The surface this binder covers is greasy in the middle and charged around it. On the target, a DUF2249 domain-containing protein from Gammaproteobacteria, the loop residues D13 to P17 lead into a helix carrying P19 and M20. Nearby, P44, P46, L47 and Y48 add more nonpolar surface. Around these sit the charged residues R41, E43 and R52, which invite partners of opposite charge.

The binder is an antibody Fv, and its residues are numbered sequentially along each chain. At the start, heavy-chain L104 reached the greasy patch, heavy-chain D31 and E54 paired with target R52, and heavy-chain D105 and light-chain D32 paired with target R41. Each candidate below carried one replacement, made on the running best. All structures and verdicts here are computer predictions of interface quality; no experiment stands behind them.

Target sequence: MSRPGELCCDVQDLPAPEPMNEVLKALEQIQPGGYVRMMHRMEPGPLYGVLRDMGYEYQIQLQGEAPFELMIYHKGDELALQRLAQAYGDLER

Starting binder: VH: EVQLVESGGGLVQPGGSLRLSCAASGFTIRDFNIHWVRQAPGKGLEWVASIYGETSRTYYADSVKGRFTISADTSKNTAYLQMNSLRAEDTAVYYCARDIWLTLDNYFEYWGQGTLVTVSS VL: DIQMTQSPSSLSASVGDRVTITCRASQSITNDLAWYQQKPGKAPKLLIYSASTLQSGVPSRFSGSRSGTDFTLTISSLQPEDFATYYCQQPGYGNVVTFGQGTKVEIK

The two are predicted to dock like this:
């Protein structure tokens, strides 16, 4: 059963630049209270600037199903934050 | 034009320390990852460390963990590698590198010219 | 850590030859592999990323392919400027980067 508000975006097997493209597409789909769970092979350094410029925030999970997971939500979305805390507890950043 | 320029290499005794610099131009290091890759004389490439500019998260090869510290100063657009407790096997040319734009992987698109570190009595 | 094993360690070839270099990963890395060219005294140059995508400005005689955990770099018609050492790289599964040990391509 999927977690409330979670849109899973598994890009572990996608060649560059498709991981970036798929994450941005997933972000267009989330609603208030939603977040994207990006599942990636490594920390996605170039993505952070794009997220900041578009008004997103994120939290990091290093020991999930993928080697690096990024939970991405709109800045100021308190319901998304509540759902993340319930599902994952305290995450980094 | 993207450029990376390493400096700070030299001769040092075992147990000594050096700090390498990687001056970046043509991009803002906060928005990218900076990596150090070394190459011992006549040997292959070995990744050493990475720093993610936005988060300041760092990752290290096991061979250097606890002895080397990668850092960045975004106001100077410069990354650093502080190397402590140096050993003969740390003798190498040290390159800094930047990942490819729009990929979320550490494919090293830009490299500096390298700086030589020699650890010898 | 994921180990990358290249073969051969060196080869001799003539201008115009087809050259094939292989790289094997110790576990699945999907398409997550790059190839670099390095000439003596120079920094490495990225040729191919994501197993088969040519970096901008790289001649089309270079190609990459994958079969399971085996990756191949092919130079279809070797040119004088292609005599160099070639490295494969997995770019950070689990945030740890590893290179193959290199393959030196020498003039026959």
């Amino acid at each position: 059963m999927s977690r409330p508000g979670e849109l899973c975006c598994d890009v572990q097997d996608l060649p560059a630049p498709e991981p970036m493209n798929e994450v941005l597409k997933a972000l267009e789909q989330i609603q208030p209270g939603g977040y994207v769970r990006m599942m990636h092979r490594m920390e996605p350094g170039p993505l952070y600037g794009v997220l900041r410029d578009m008004g997103y925030e994120y939290q990091i999970q290093l020991q999930g199903e993928a080697p690096f997971e990024l939970m991405i939500y709109h800045k100021g979305d308190e319901l998304a934050l509540q759902r993340l805390a319930q599902a994952y507890g305290d995450l980094e950043r | 034009e993207v450029q990376l320029v390493e400096s700070g290499g030299g001769l040092v005794q075992p147990g000594g320390s050096l700090r390498l610099s990687c001056a970046a131009s043509g991009f803002t290091i906060r928005d990218f990852n900076i990596h150090w890759v070394r190459q011992a004389p006549g040997k292959g490439l070995e990744w050493v460390a990475s720093i993610y500019g936005e988060t300041s998260r760092t990752y290290y090869a096991d061979s250097v963990k606890g002895r080397f510290t990668i850092s960045a100063d975004t106001s100077k657009n410069t990354a650093y590698l502080q190397m402590n407790s140096l050993r003969a096997e740390d003798t190498a040319v040290y390159y800094c590198a930047r990942d490819i734009w729009l990929t979320l992987d550490n494919y090293f698109e830009y490299w500096g010219q390298g700086t030589l570190v020699t650890v010898s009595s | 850590d994921i180990q990358m094993t290249q073969s051969p360690s060196s080869l001799s070839a003539s201008v115009g030859d087809r050259v094939t270099i292989t790289c094997r990963a110790s576990q699945s890395i999907t398409n997550d592999l790059a190839w670099y060219q390095q000439k003596p005294g120079k920094a490495p140059k990225l040729l191919i990323y994501s197993a088969s995508t040519l970096q901008s400005g790289v001649p089309s005689r270079f190609s990459g392919s994958r079969s399971g955990t085996d990756f191949t770099l092919t130079i279809s018609s070797l040119q004088p400027e292609d005599f160099a050492t070639y490295y494969c790289q997995q770019p950070g599964y689990g945030n740890v980067v590893t290179f193959g040990q290199g393959t030196k391509v020498e003039i026959k």

## Candidate 1: heavy-chain W101Y

Heavy-chain W101 lies in CDR-H3, where its broad ring packed against target P46. The replacement kept an aromatic ring but made it smaller.

Predicted affinity was essentially unchanged, so W101 stayed. Y101 made only marginal contact with target P46 and V50. The tryptophan's extra surface seems to have counted for little here.

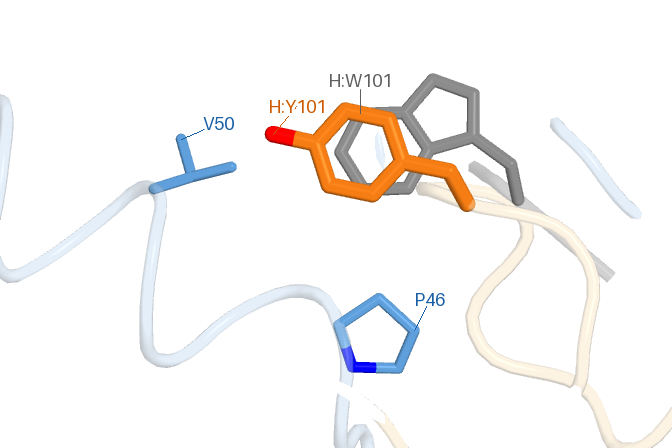
Heavy-chain W101Y, with the old side chain in gray, the new one in orange and target residues P46 and V50 in blue. In every panel, a dashed line is a polar contact in that particular model; the text counts only contacts that most of the models share.

## Candidate 2: light-chain N31H

Light-chain N31, in CDR-L1, sat at the edge of the interface, just grazing target P15. Histidine is larger and brings a ring.

Predicted affinity held level, and N31 was kept. H31 did settle against target P15, but touching one more proline at the rim was apparently worth little.

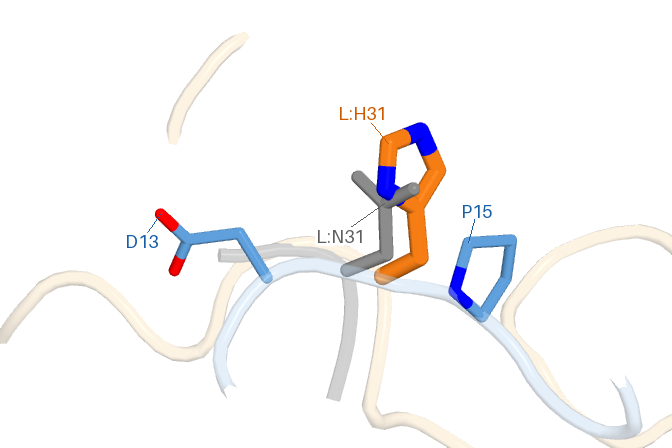
Light-chain N31H beside target residues D13 and P15.

## Candidate 3: light-chain G92E

Light-chain G92, in CDR-L3, has no side chain and came only lightly into contact with target R41 and M42. Glutamate would put a negative charge close to a positive arginine.

Predicted affinity was lower, and G92 remained in the running best. The model gave no reliable placement for this variant, so its contacts can't be read. One possibility is that the loop has little room for a side chain at this position.

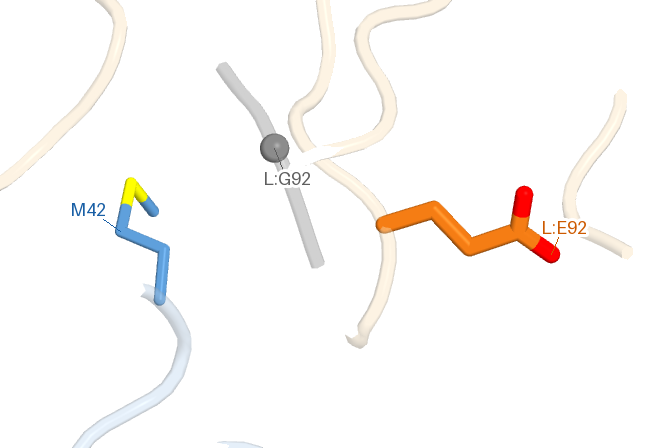
Light-chain G92E laid onto the earlier design's pose, with target residue M42.

## Candidate 4: heavy-chain Y52H

Heavy-chain Y52, in CDR-H2, lay against target E43 and G45. Histidine is smaller and more polar, though still a ring.

There was no real change in predicted affinity, and Y52 stayed. H52 kept both neighbors, added contact with target Y48 and formed a side-chain hydrogen bond to the backbone of G45. The contacts don't explain why these additions brought no gain.

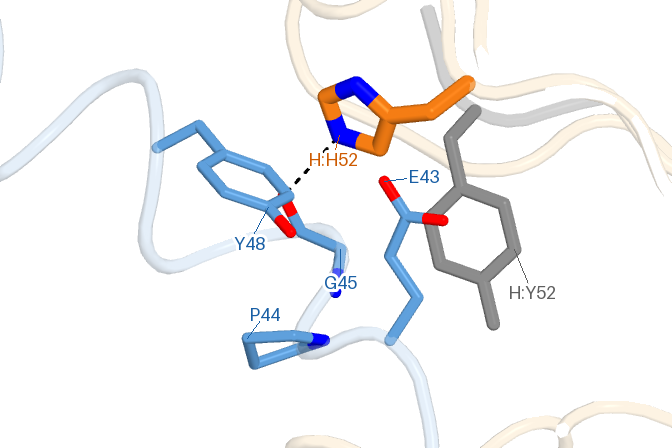
Heavy-chain Y52H among target residues E43, P44, G45 and Y48.

## Candidate 5: heavy-chain T103Y

Heavy-chain T103, in CDR-H3, rested on target A16. Tyrosine offers much more surface to this proline-rich loop.

Again predicted affinity barely moved, and T103 was retained. Y103 covered target P17 as well as A16, but heavy-chain W101 lost its packing on P46. The gain and the loss may have offset each other.

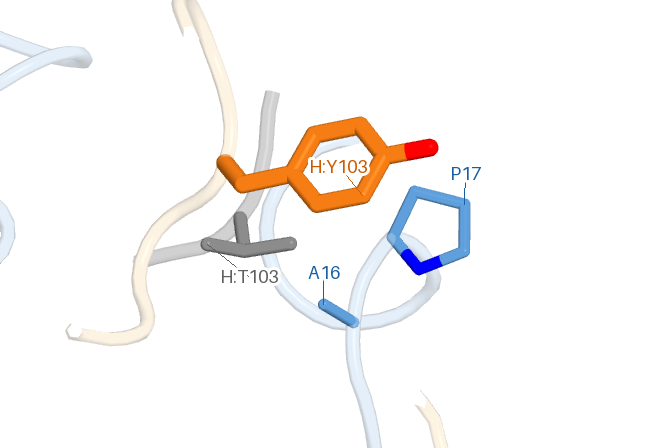
Heavy-chain T103Y over target residues A16 and P17.

## Candidate 6: heavy-chain N33S

Heavy-chain N33, in CDR-H1, made only slight contact with target G45 and P46. Serine is also polar, but smaller.

Predicted affinity was far higher, and S33 was carried forward. The serine itself had no steady contact with the target. Instead, heavy-chain E54 now packed on target Y58, and heavy-chain D99 on P46. The smaller side chain may have let its neighbors settle closer, though so large a gain isn't fully explained by the contacts.

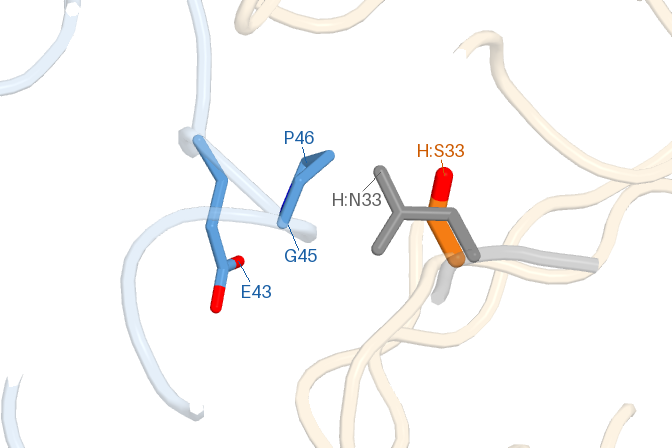
Heavy-chain N33S near target residues E43, G45 and P46.

## Candidate 7: heavy-chain D99E

In the new running best, heavy-chain D99, at the start of CDR-H3, packed on target P46. Glutamate keeps the negative charge on a longer side chain.

This candidate had higher predicted affinity, and E99 was carried forward. It still lay against target P46, while heavy-chain W101 picked up contact with M20. Some other contacts were lost, including a hydrogen bond from light-chain S50 to the backbone of A16. The added length may simply suit this spot better.

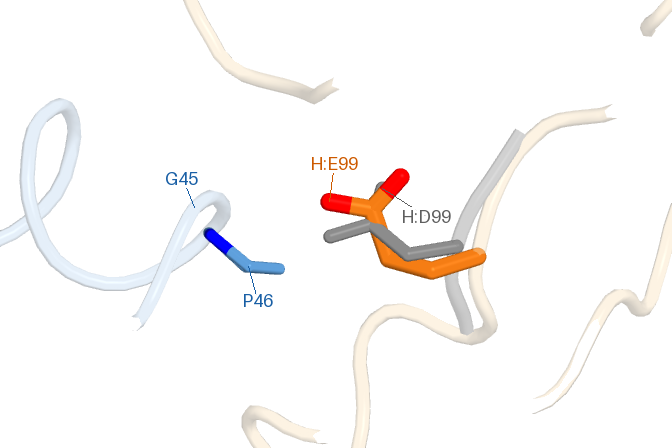
Heavy-chain D99E by target residues G45 and P46.

## Candidate 8: heavy-chain L102N

Heavy-chain L102, in CDR-H3, packed on target P17. Asparagine is of similar size but polar, so the replacement gave up a greasy contact with a proline.

Predicted affinity was higher once more, and N102 was carried forward. It only brushed target P17 and M20, and heavy-chain W101 lost its packing on M20 and P46. The hydrogen bond from light-chain S50 to A16 returned. Overall, the contacts don't account for the improvement.

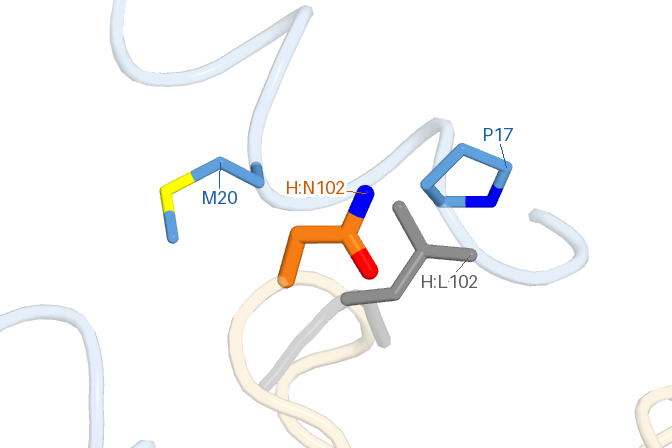
Heavy-chain L102N near target residues P17 and M20.

## Candidate 9: heavy-chain Y59K

Heavy-chain Y59, in CDR-H2, formed a hydrogen bond with target E43. Lysine swaps the aromatic ring for a flexible chain whose positive charge might be expected to suit that glutamate.

Predicted affinity was far lower, and Y59 stayed. K59 hardly met target E43, and several light-chain contacts with R41, M42 and P67 disappeared too. Opposite charge alone evidently did not make up for the tyrosine's ring and hydrogen bond.

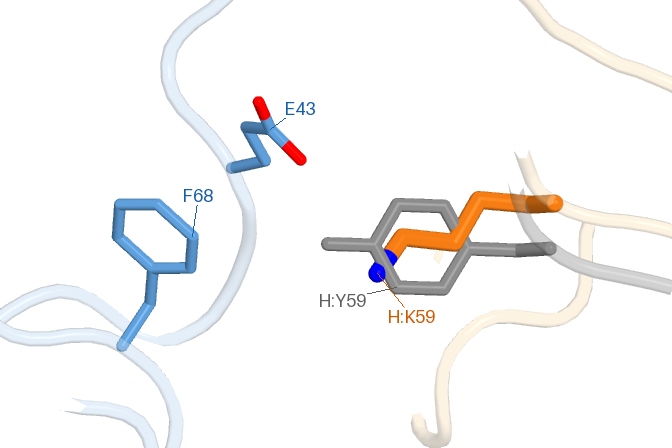
Heavy-chain Y59K near target residues E43 and F68.

## Candidate 10: light-chain D32Y

Light-chain D32, in CDR-L1, held target R41 through a salt bridge. Tyrosine is bigger and can make many contacts, but it carries no charge to pair with an arginine.

The result was a far lower predicted affinity, and D32 was kept. Y32 spread over target Q12, D13, L14 and R41, and hydrogen-bonded to the backbone of Q12 and L14. This broader contact did not compensate, probably because the salt bridge to R41 was gone.

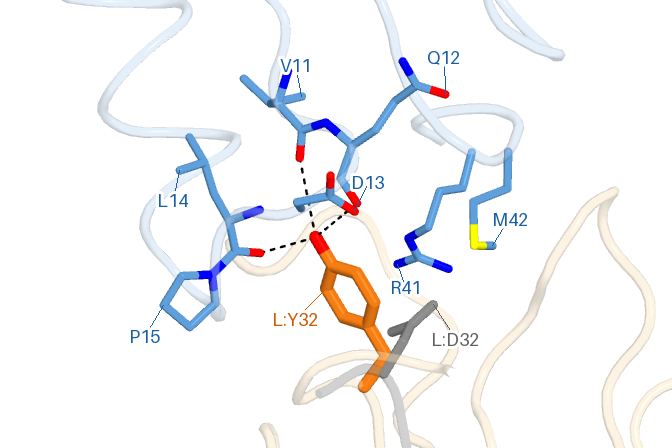
Light-chain D32Y surrounded by target residues V11, Q12, D13, L14, P15, R41 and M42.

## Candidate 11: heavy-chain L104P

Heavy-chain L104, in CDR-H3, reached into the greasy patch, touching target P19, M20, P44, P46 and L47. Its backbone also hydrogen-bonded to H40. Proline is nonpolar too, but more compact and rigid.

Predicted affinity was lower, and L104 remained. P104 kept the backbone hydrogen bond and its packing on target P19, M20 and P44, but no longer packed on P46 or L47. Leucine's greater reach probably fills this patch better.

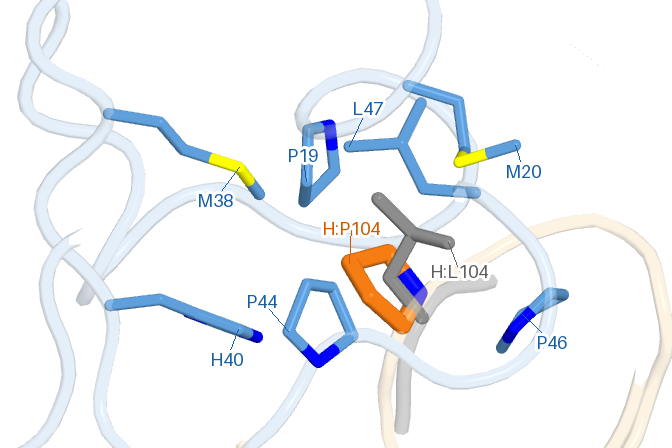
Heavy-chain L104P among target residues P19, M20, M38, H40, P44, P46 and L47.

## Candidate 12: light-chain P91M

Light-chain P91, in CDR-L3, came just within reach of target M42. Methionine is longer, more flexible and well suited to greasy contact.

Predicted affinity was lower, so P91 stayed. M91 did pack on target M42, as its length would suggest. The cost may lie in replacing a rigid proline with a floppy side chain.

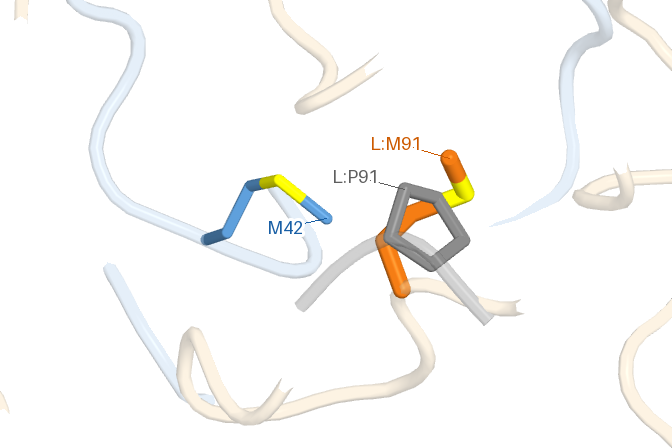
Light-chain P91M beside target residue M42.

## Candidate 13: heavy-chain E54V

Heavy-chain E54, in CDR-H2, packed on target Y48 and Y58, formed a salt bridge with R52 and hydrogen-bonded to Y58. Valine is smaller and uncharged.

Predicted affinity was lower, and E54 was retained. V54 kept only its packing on target Y48. Losing the negative charge that paired with R52 is the likely reason.

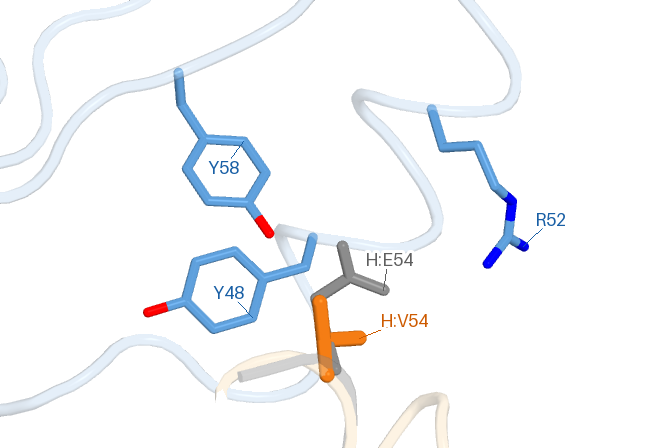
Heavy-chain E54V facing target residues Y48, R52 and Y58.

## Candidate 14: light-chain G92D

Here light-chain G92, still only skimming target R41 and M42, was replaced by aspartate, a shorter acid than the glutamate tried earlier.

Predicted affinity was lower, and G92 stayed. D92 made the same faint contacts as the glycine, with no salt bridge to target R41. As both acids fared worse, the position may favor having no side chain, although an uncharged one was never tested.

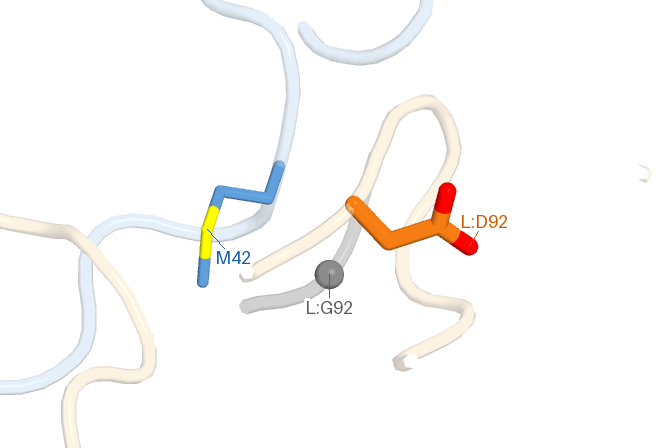
Light-chain G92D near target residue M42.

## Candidate 15: heavy-chain Y52I

Heavy-chain Y52 still packed on target E43 and G45. Isoleucine gives up the ring and hydroxyl for a compact, fully nonpolar side chain.

This time predicted affinity was higher, and I52 was carried forward. It kept both contacts and added target Y48. Light-chain G92 gained a backbone hydrogen bond to R41, while some heavy-chain packing on R52 and Y58 was lost. Histidine had reached Y48 as well without benefit, so isoleucine's nonpolar character may matter, though the two were tried in different backgrounds.

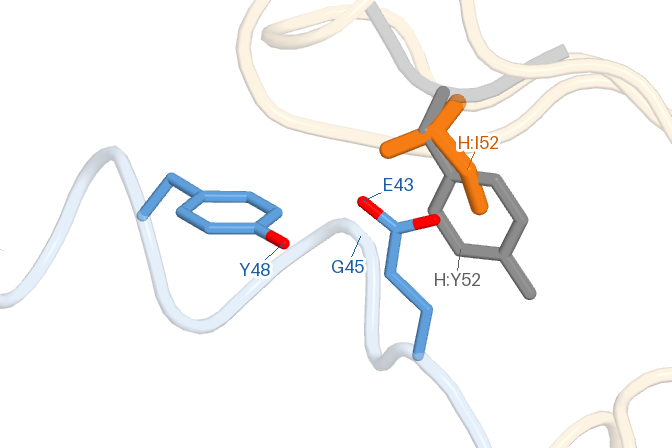
Heavy-chain Y52I against target residues E43, G45 and Y48.

## Candidate 16: heavy-chain S33A

Heavy-chain S33, carried forward earlier, only grazed target G45. Alanine is about as small but lacks the hydroxyl.

Predicted affinity was about the same, and S33 stayed. A33 touched target G45 just as lightly. The hydroxyl seems to add little, which fits the idea that small size is what matters here.

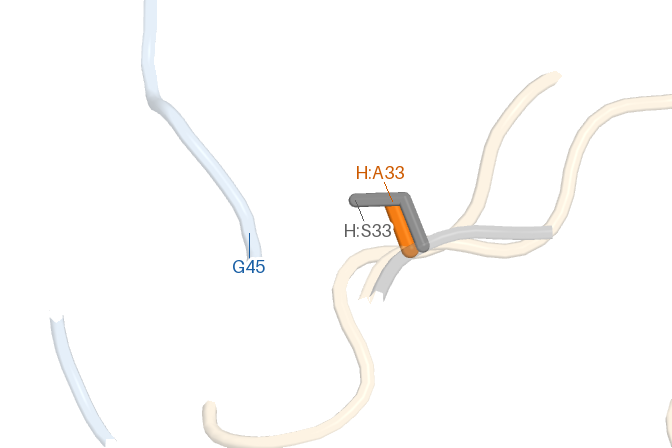
Heavy-chain S33A beside target residue G45.

## What this target wants from a binder

The overall best carries heavy-chain N33S, D99E, L102N and Y52I, and its predicted affinity is far higher than the starting design's.

Final binder: VH: EVQLVESGGGLVQPGGSLRLSCAASGFTIRDFSIHWVRQAPGKGLEWVASIIGETSRTYYADSVKGRFTISADTSKNTAYLQMNSLRAEDTAVYYCAREIWNTLDNYFEYWGQGTLVTVSS VL: DIQMTQSPSSLSASVGDRVTITCRASQSITNDLAWYQQKPGKAPKLLIYSASTLQSGVPSRFSGSRSGTDFTLTISSLQPEDFATYYCQQPGYGNVVTFGQGTKVEIK

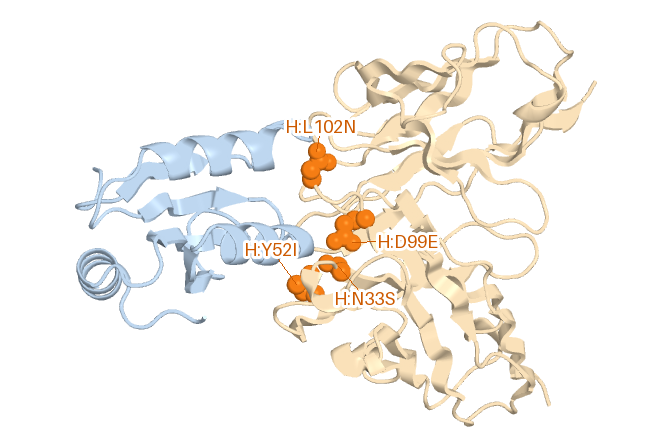
The whole final complex, with the target in pale blue, the binder in pale orange and the side chains that differ from the start as orange spheres.

The predictions favor matching charge at target R41 and R52. Light-chain position 32 should stay acidic for R41, and heavy-chain position 54 for R52. At target E43, heavy-chain Y59 is worth keeping, since lysine was a poor substitute despite its charge.

The greasy patch around target P19, M20, P44 and L47 calls for a nonpolar side chain with reach, and leucine at heavy-chain 104 served better than proline. Heavy-chain position 52 favored isoleucine over tyrosine. Position 33 favored a small residue, serine or alanine. Glutamate at 99 and asparagine at 102 also helped, for reasons the contacts leave unclear.

In the light chain, the predictions advise against acids at position 92 and methionine at 91. Heavy-chain 101 and 103 and light-chain 31 tolerated the changes tried. More contact is no guarantee: several candidates gained it without any predicted benefit.